# Side-chain replacements in a minibinder for RNA 2',3'-cyclic phosphodiesterase

The target is RNA 2',3'-cyclic phosphodiesterase from Bacteroidota, or possibly one domain of it.

Target sequence: MSLRLFIAFKINTTDNLIFHFKKIQRELFNEKINWTPLNQLHVTLKFIGDTDLDKVDTIKKAMIEAFNGEKSSEFSLNSIGVFGSHYSPKVIWAGIKPEEKIIAWFNNLKKSLIKEGFEYDRQNFVPHLTLGRIKNINDKKTLSKIVSEYKDFHFSNFIVNEIILFKSILKTTGAEHIKLFSVKLN

Starting binder: MKYVRVPREEAERILERLSENIDDFEDVESFVYLYNYLKVYEGEDAIYLSEGFYNFILRKLREQ

A model of the two together, with the target as the first chain:
């Protein structure tokens, strides 16, 4: 049996984040964008993908090891970014500061997974909070204006005190995220 | 540790196909990881993906 797994931390919303997120949605109202529901806002540390059920305990062990002694940390949501080409943008996201701590968490988790015999990707990790998935956009100038307007803009602070192993289930109404395990940070 | 060697041209075709159907969070994660991988390794003629991630990508593409 195969499970679709990812390791992430959740982001709690604030009034300021909600205000600006809705403002961005209104400015792009005529564009075909699937916006992330507020209750699904998260930052992925590791997208594992299809994994056998018997590997779950190995992943849990790797998570415990990677985050052993790690403390709750405060971060800020800053700036708007886009993944994709200039003529075909695909993902609109919010940045996270400081990135260095999140990248360190990513690398420690990777080392622990390798140590437990688990596979790893060689890709560059870019910490981000996905806000929307662009199906089609006609007014790319408005998108560029939003990215420029929010350069170095501070949305909110948040605290990460828990790293979660999620199971993802695709449903007709969208993905459902089921918490299988977590490591609490001190 | 198992890796799948994917020629760059094939990886770029996969990225294009993933970009055509970004419907859920898993589509985003697949696209973002592959997009950033190809950007960092721009001069290389192949990339190396974990077997689990590669199989997940292939399943997503077949379901399209």
């Amino acid at each position: 049996m195969s499970l679709r797994l990812f390791i992430a931390f959740k982001i709690n919303t604030t009034d300021n984040l909600i205000f600006h997120f809705k403002k961005i949605q209104r400015e792009l109202f005529n564009e075909k964008i699937n916006w992330t529901p507020l209750n699904q806002l998260h930052v992925t540390l590791k997208f594992i993908g299809d994994t056998d059920l018997d590997k779950v305990d190995t992943i849990k062990k790797a998570m415990i090891e990677a985050f052993n002694g790690e403390k709750s940390s405060e971060f800020s949501l800053n700036s708007i970014g886009v993944f994709g080409s200039h003529y075909s943008p695909k993902v609109i996201w919010a940045g996270i500061k400081p990135e260095e701590k999140i990248i360190a968490w990513f690398n420690n988790l990777k080392k622990s997974l390798i140590k437990e015999g688990f596979e790893y990707d060689r890709q560059n990790f870019v910490p981000h909070l996905t806000l929307g998935r662009i199906k089609n956009i006609n007014d790319k100038k408005t998108l560029s204006k939003i990215v420029s307007e929010y350069k170095d803009f501070h949305f909110s602070n948040f605290i990460v005190n828990e790293i979660i192993l999620f199971k993802s289930i695709l449903k007709t109404t969208g993905a459902e995220h089921i918490k299988l395990f977590s490591v609490k940070l001190n | 540790m198992k890796y799948v060697r994917v020629p760059r041209e094939e990886a770029e075709r996969i990225l294009e196909r993933l970009s055509e159907n970004i419907d859920d969070f898993e589509d985003v994660e697949s696209f973002v990881y592959l997009y950033n991988y190809l950007k960092v390794y721009e001069g290389e003629d192949a990339i190396y993906l974990s077997e689990g991630f590669y199989n997940f990508i292939l399943r997503k593409l077949r379901e399209q």

All structures and binding effects described here are computed, and none is measured.

## Design 1: Tyr35 to Glu

What is the predicted verdict on replacing binder Tyr35 with Glu?

Result: Indifferent, with no real change. In helix 2, Tyr35 lies against target Phe83 and Gly84 and hydrogen-bonds to the Gly84 backbone. Glutamate only grazes Gly84, so these contacts appear dispensable here. The starting binder remains the incumbent, the best design so far.

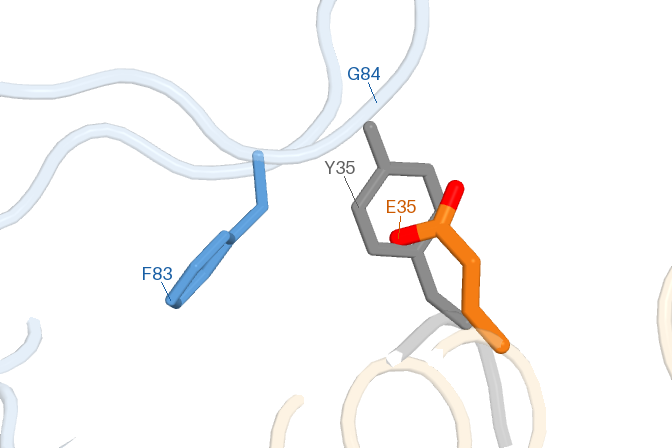
Binder Tyr35 to Glu beside target Phe83 and Gly84, with the old side chain gray, the new one orange and target residues blue. Throughout, dashed lines are the polar contacts of just the one model drawn; only those that persist from model to model count as bonds in the text.

## Design 2: Glu63 to Leu

Is Glu63 to Leu expected to harm or help the complex?

Result: Neither, so the incumbent stays. This position ends helix 3, and neither side chain holds a lasting contact with the target, which probably explains why losing the charge matters little.

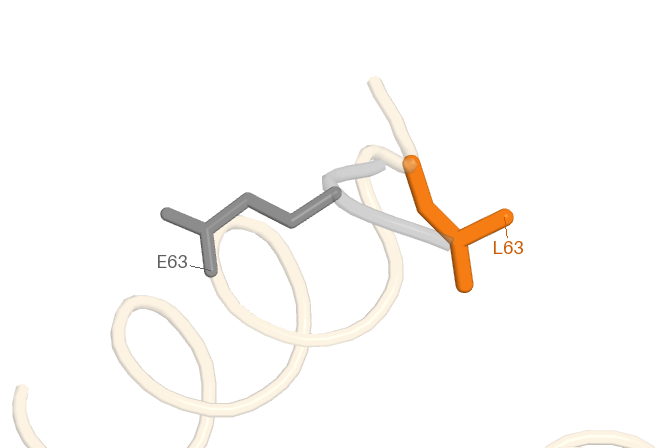
Glu63 to Leu, with the old binder laid onto the new pose and no target residue close enough to draw.

## Design 3: Lys2 to Tyr

In the model, does Lys2 to Tyr tighten or loosen the complex?

Result: It loosens the complex and is dropped. Lys2, in the binder's opening loop, only brushes target Glu119. A positive charge may suit that acidic neighbor, but the tyrosine variant cannot be placed reliably, leaving the cause uncertain.

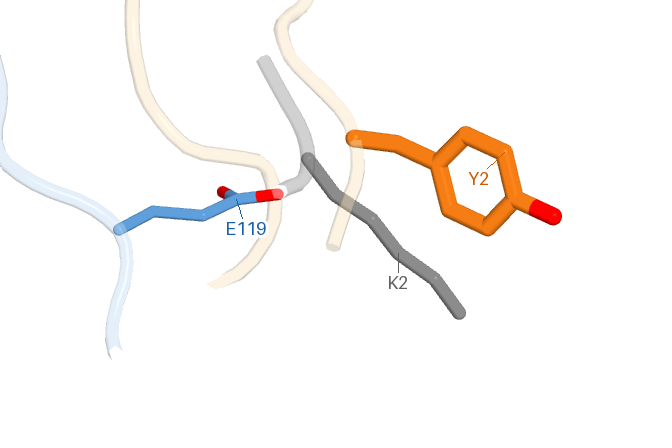
Lys2 to Tyr near target Glu119.

## Design 4: Phe25 to Asp and Val40 to Ile

Is the variant with Phe25 to Asp and Val40 to Ile predicted to bind worse than the incumbent?

Result: No, it is far better and becomes the incumbent. Phe25, at the start of helix 2, rests against target Phe6, His42 and Phe47. Aspartate keeps the Phe47 contact while adding a salt bridge to target Arg133 and a hydrogen bond to His177. At the helix's other end, Ile40 meets target Asn124 just as valine does.

Binder Asp24 also gains a salt bridge to target Arg4, and binder Glu29 a hydrogen bond to target His128. An acid plausibly suits this basic region, although the gain belongs to the two replacements together.

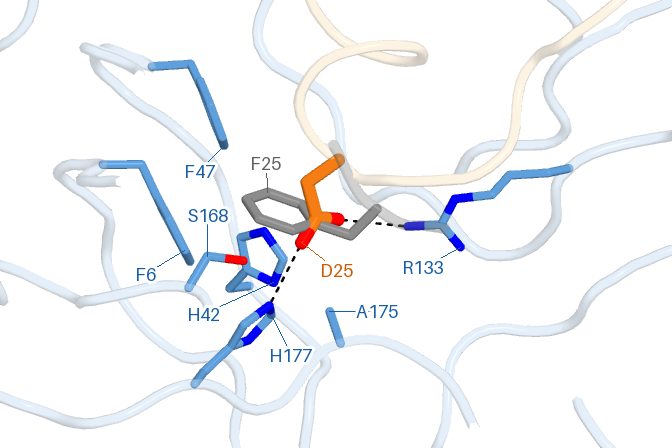
Phe25 to Asp among target Phe6, His42, Phe47, Arg133 and His177.

## Design 5: Tyr48 to Arg

Going by the predictions, should Tyr48 to Arg be avoided?

Result: Not necessarily; it is neutral, and the incumbent stands. In strand 2, tyrosine skims target Asp121 and Arg122, whereas arginine skims target Gln123. Such marginal contact suggests that the target asks little of this position.

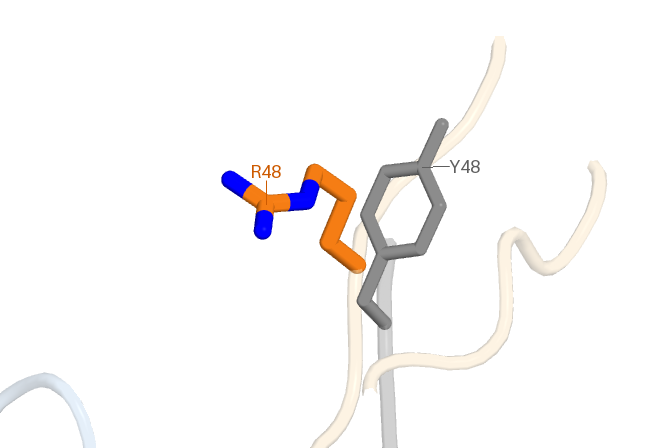
Tyr48 to Arg, with no target residue near enough to draw.

## Design 6: Ile22 to Tyr and Phe31 to Tyr

What is the computed verdict on Ile22 to Tyr with Phe31 to Tyr?

Result: Unfavorable, with much weaker binding, so neither is kept. Ile22, in the loop before helix 2, sits against target Lys90 and Arg133. Tyr22 hydrogen-bonds to the Lys90 backbone, and its own backbone bond goes to target Arg133 instead of Lys135.

In helix 2, Phe31 covers target Phe83, Gly84, Lys90 and Val91, but Tyr31 retains only Lys90 and Val91. The added hydroxyl may fit this largely nonpolar patch poorly, though either replacement could be responsible.

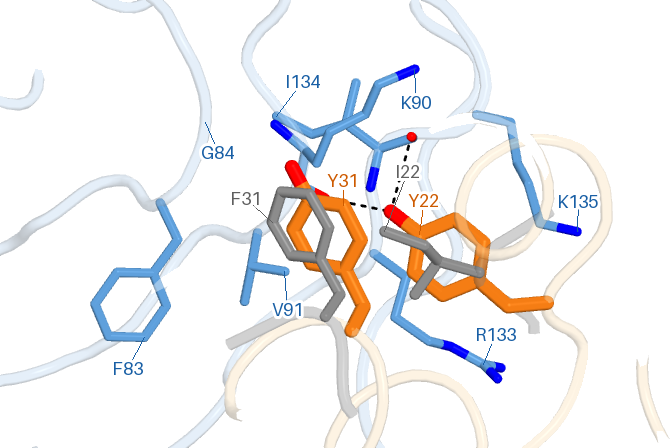
Ile22 to Tyr and Phe31 to Tyr with target Phe83, Gly84, Lys90, Val91, Arg133 and Lys135.

## Design 7: Tyr33 to Glu and Ile40 to Ser

Are Tyr33 to Glu and Ile40 to Ser modelled as harmful or helpful?

Result: Harmful, and both are discarded. Tyr33, midway along helix 2, leans on target Asp121 and Gln123. Glutamate keeps the Gln123 contact but brings a negative charge close to Asp121, while the small Ser40 scarcely reaches target Asn124. Repulsion, lost packing or both could account for the decline.

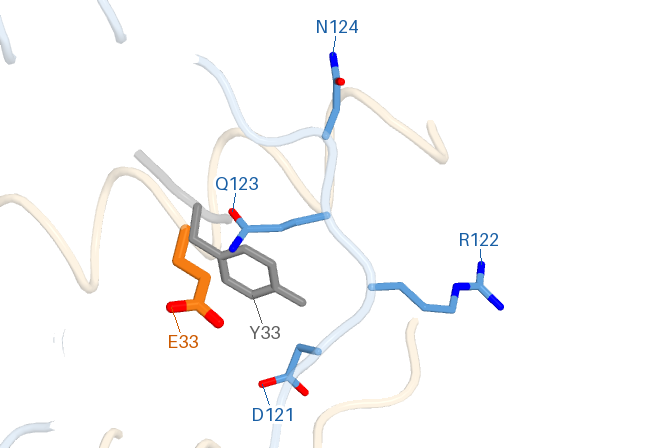
Tyr33 to Glu beside target Asp121, Arg122, Gln123 and Asn124.

## Design 8: Tyr41 to Arg

Does Tyr41 to Arg tighten or loosen the computed complex?

Result: It tightens the complex and becomes the incumbent, joining Asp25 and Ile40. Tyr41, late in helix 2, lightly touches target Arg122 and Asn124, and arginine makes no persistent target contact. Elsewhere, binder Asn36 settles against target Phe83, and binder Ser50 against target Glu119. The benefit may be indirect, since contacts at position 41 do not explain it.

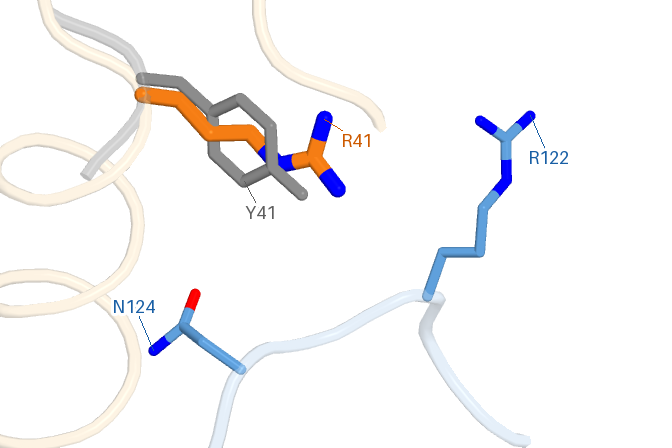
Tyr41 to Arg near target Arg122 and Asn124.

## Design 9: Ser19 to Gly and Tyr35 to Glu

Is the variant with Ser19 to Gly and Tyr35 to Glu expected to bind worse than the incumbent?

Result: No, it is about equivalent, and the incumbent stays. In helix 1, Gly19 gives up serine's packing against target Lys90 but preserves the backbone hydrogen bond, which needs no side chain. Glu35 loses the ring's packing yet still bonds to the target's Gly84 backbone. These surviving bonds may help explain the tolerance, even though the Asp25 salt bridge to target Arg133 disappears.

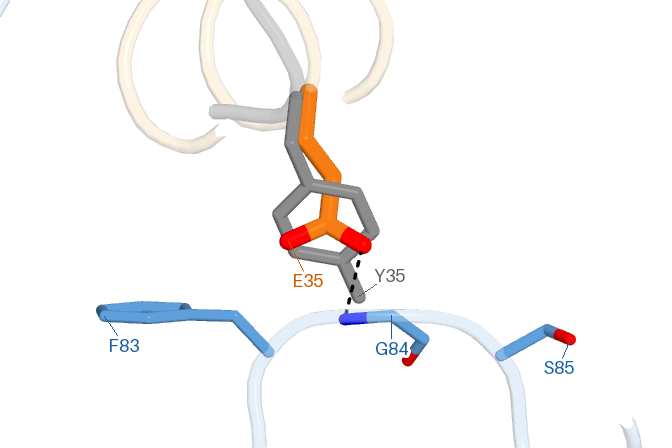
Tyr35 to Glu beside target Phe83, Gly84 and Ser85.

## Design 10: Tyr35 to Glu and Tyr37 to Ser

Do the predictions argue for avoiding Tyr35 to Glu with Tyr37 to Ser?

Result: Yes, predicted binding drops sharply, and the pair is rejected. Glu35 makes only glancing contact with target Phe83 and Gly84. Further along helix 2, Ser37 exchanges tyrosine's faint contacts with target Arg122 and Asn124 for a hydrogen bond to Gln123. Because Glu35 is tolerated in designs 1 and 9, suspicion falls on Ser37.

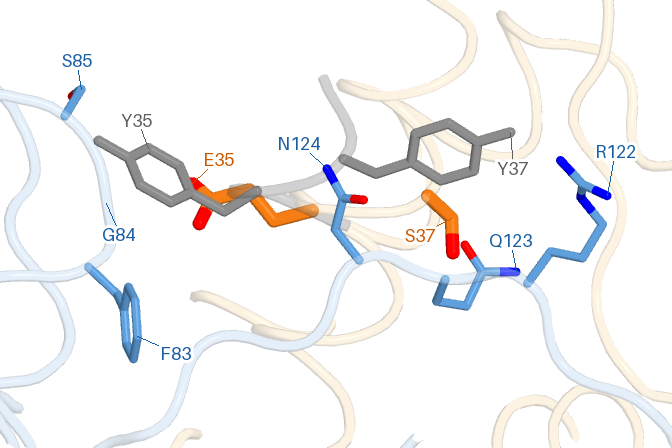
Tyr35 to Glu and Tyr37 to Ser with target Phe83, Gly84, Arg122, Gln123 and Asn124.

## Design 11: Tyr37 to Ser

What is the modelled verdict on Tyr37 to Ser alone?

Result: Unfavorable, with far weaker binding, so Tyr37 stays. Serine has no stable target contact, and binder Asp25, Glu29 and Asn36 lose their links to target Arg133, His128 and Phe83, respectively. Tyrosine's own light contacts hardly explain so large an effect. Its ring may instead support the binder's fold or the seating of helix 2.

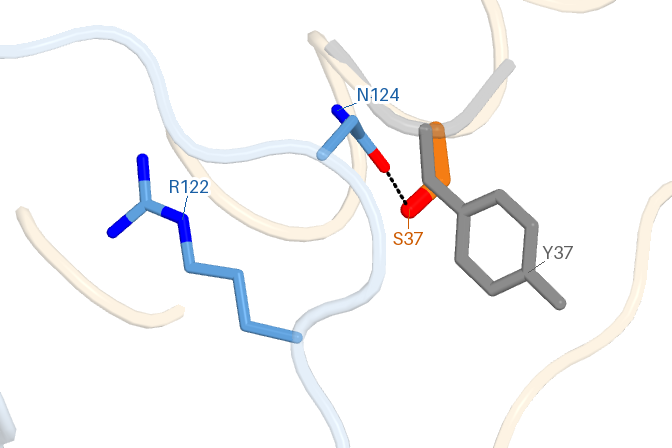
Tyr37 to Ser near target Arg122 and Asn124.

## Design 12: Asp25 to Tyr

Is Asp25 to Tyr predicted to harm or help the complex?

Result: It is very harmful, and Asp25 is retained. Tyrosine lies against target Phe6 and Phe47, much like the original phenylalanine, but forfeits the salt bridge to Arg133 and the hydrogen bond to His177. Together with design 4, this suggests that a small acid serves the site better than an aromatic ring.

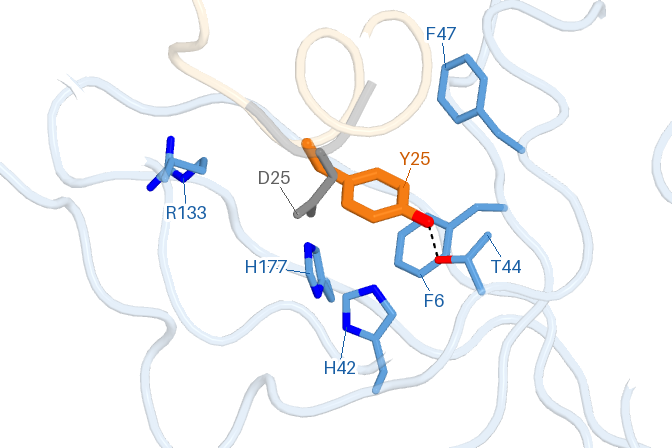
Asp25 to Tyr among target Phe6, Phe47, Arg133 and His177.

## Design 13: Tyr33 to Asn and Tyr35 to Glu

In the model, do Tyr33 to Asn and Tyr35 to Glu tighten or loosen the complex?

Result: They loosen it, and neither is adopted. Asn33 contacts target Gln123 in place of Asp121, while Glu35 keeps only the hydrogen bond to the target's Gly84 backbone. Given the earlier tolerance of Glu35, position 33 is the likelier cause. Asparagine is uncharged, so loss of the ring may be what this design shares with design 7.

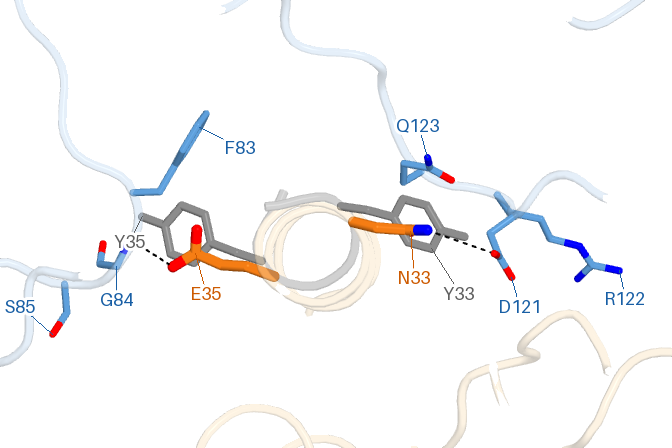
Tyr33 to Asn and Tyr35 to Glu with target Phe83, Gly84, Asp121 and Gln123.

## Design 14: Glu29 to Tyr and Val32 to Ile

Is the variant with Glu29 to Tyr and Val32 to Ile computed to bind worse than the incumbent?

Result: Yes, far worse, and it is set aside. In helix 2, Glu29 touches target Thr44 and Phe47 and hydrogen-bonds to His128, whereas tyrosine keeps only Phe47. A turn later, Ile32 adds target Val91 to valine's contacts with Phe83 and His128, but binder Val28 loses Val91. The missing hydrogen bond or the extra bulk could be at fault.

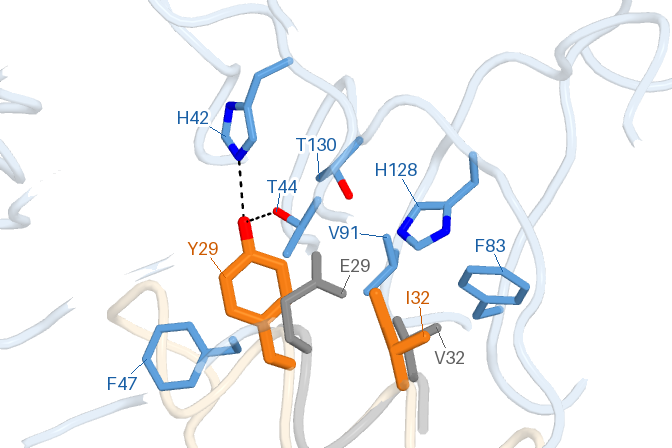
Glu29 to Tyr and Val32 to Ile with target Thr44, Phe47, Phe83, Val91 and His128.

## Design 15: Ser50 to Asp

According to the model, should Ser50 to Asp be avoided?

Result: Yes, predicted binding falls steeply, so serine stays. In strand 2, Ser50 nestles against target Glu119 and hydrogen-bonds to Asp121 through both backbone and side chain. Aspartate hardly meets either residue, and binder Gly52 loses its backbone bond to Glu119. This acidic loop probably welcomes a hydroxyl donor and repels another carboxylate.

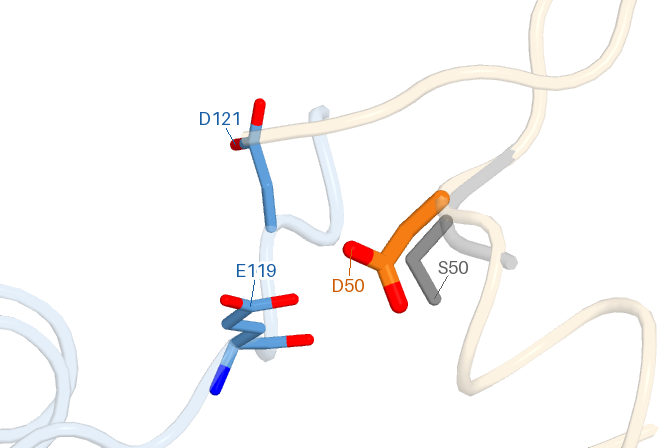
Binder Ser50 to Asp beside target Glu119 and Asp121.

## Design 16: Ser19 to Asp and Glu26 to Asp

What is the predicted verdict on Ser19 to Asp with Glu26 to Asp?

Result: Unfavorable, with much weaker binding, and the incumbent holds. Asp19 trades the backbone bond to target Lys90 for a salt bridge. In helix 2, Asp26 keeps glutamate's contacts with target Arg4 and Phe47, including the Arg4 salt bridge, and adds a hydrogen bond to Ser168.

However, the binder shifts, and its Asp25, Glu29 and Phe31 lose their links to target His177, His128 and Phe83, respectively. The new bonds seem not to compensate, and the shift cannot be assigned to either replacement alone.

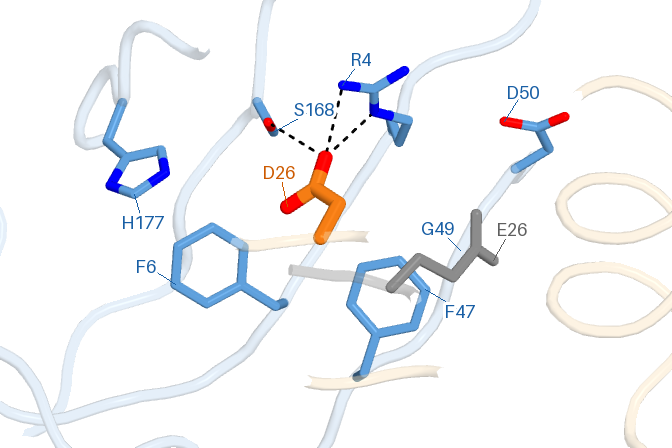
Glu26 to Asp with target Arg4, Phe47 and Ser168.

## Design 17: Tyr35 to Arg and Glu51 to Gly

Are Tyr35 to Arg and Glu51 to Gly expected to be harmful or helpful?

Result: Very harmful, so both are dropped. Arg35 loses tyrosine's hold on target Phe83 and Gly84, while position 51 only grazes target Glu119 before and after. Since Glu35 is tolerated, losing the ring seems an insufficient explanation. Arginine may suit this spot poorly, or flexible glycine may unsettle the start of helix 3.

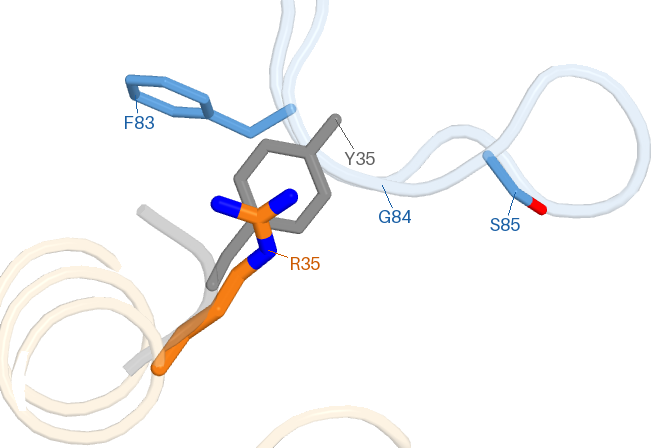
Tyr35 to Arg near target Phe83, Gly84 and Ser85.

## Design 18: Val32 to Thr

Does Val32 to Thr tighten or loosen the modelled complex?

Result: It loosens the complex, and valine is kept. Threonine has a similar shape but carries a hydroxyl in place of a methyl group. It still meets target Phe83 but loses His128, as does binder Glu29. A nonpolar side chain probably fits better between these target rings.

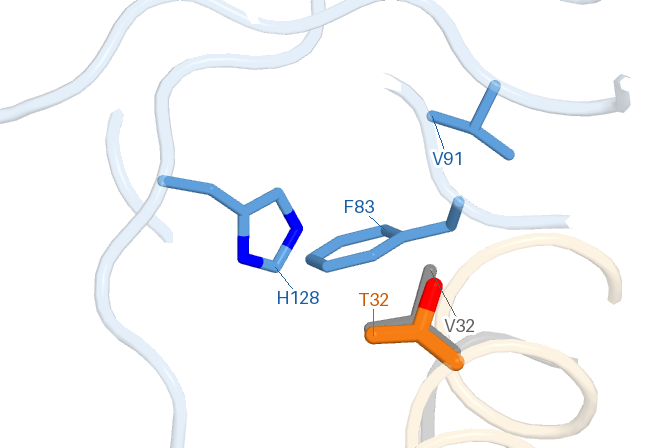
Val32 to Thr with target Phe83, Val91 and His128.

## The final binder

Design 8 is the best overall, carrying Phe25 to Asp, Val40 to Ile and Tyr41 to Arg. It is predicted to bind far better than the starting binder, with a confidently modelled interface.

Final sequence: MKYVRVPREEAERILERLSENIDDDEDVESFVYLYNYLKIREGEDAIYLSEGFYNFILRKLREQ

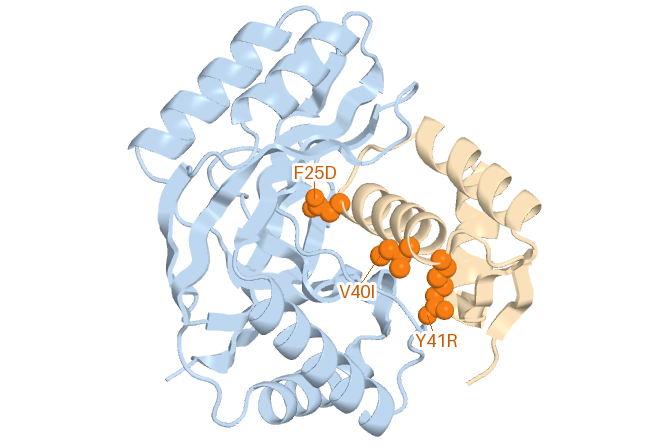
The whole final complex, with the target pale blue, the binder pale orange and side chains that differ from the start as orange spheres.

## What this target wants from a binder

The predictions favor an acidic stretch leading into helix 2. Binder Asp23 pairs with target Lys135, Asp24 and Glu26 with target Arg4, and Asp25 with target Arg133, while binder Glu29 hydrogen-bonds to target His128. Position 25 has the clearest support, with aspartate preferred to an aromatic ring.

Nonpolar binder side chains cover the neighboring surface: Ile22 on target Lys90 and Arg133, and Val28, Phe31 and Val32 around target Phe83 and Val91. The target's acidic loop, at Glu119 and Asp121, is well served by the small hydroxyl of binder Ser50.

The predictions also favor keeping binder Tyr37 and Lys2 and adopting Arg41, although none makes substantial target contact. Tyr33 and Ile40 look worth keeping, on evidence from paired replacements only. Glu35, Arg48 and Leu63 are tolerated without benefit.

The single replacements to avoid, by these predictions, are tyrosine at binder position 2 or 25, threonine at 32, serine at 37 and aspartate at 50.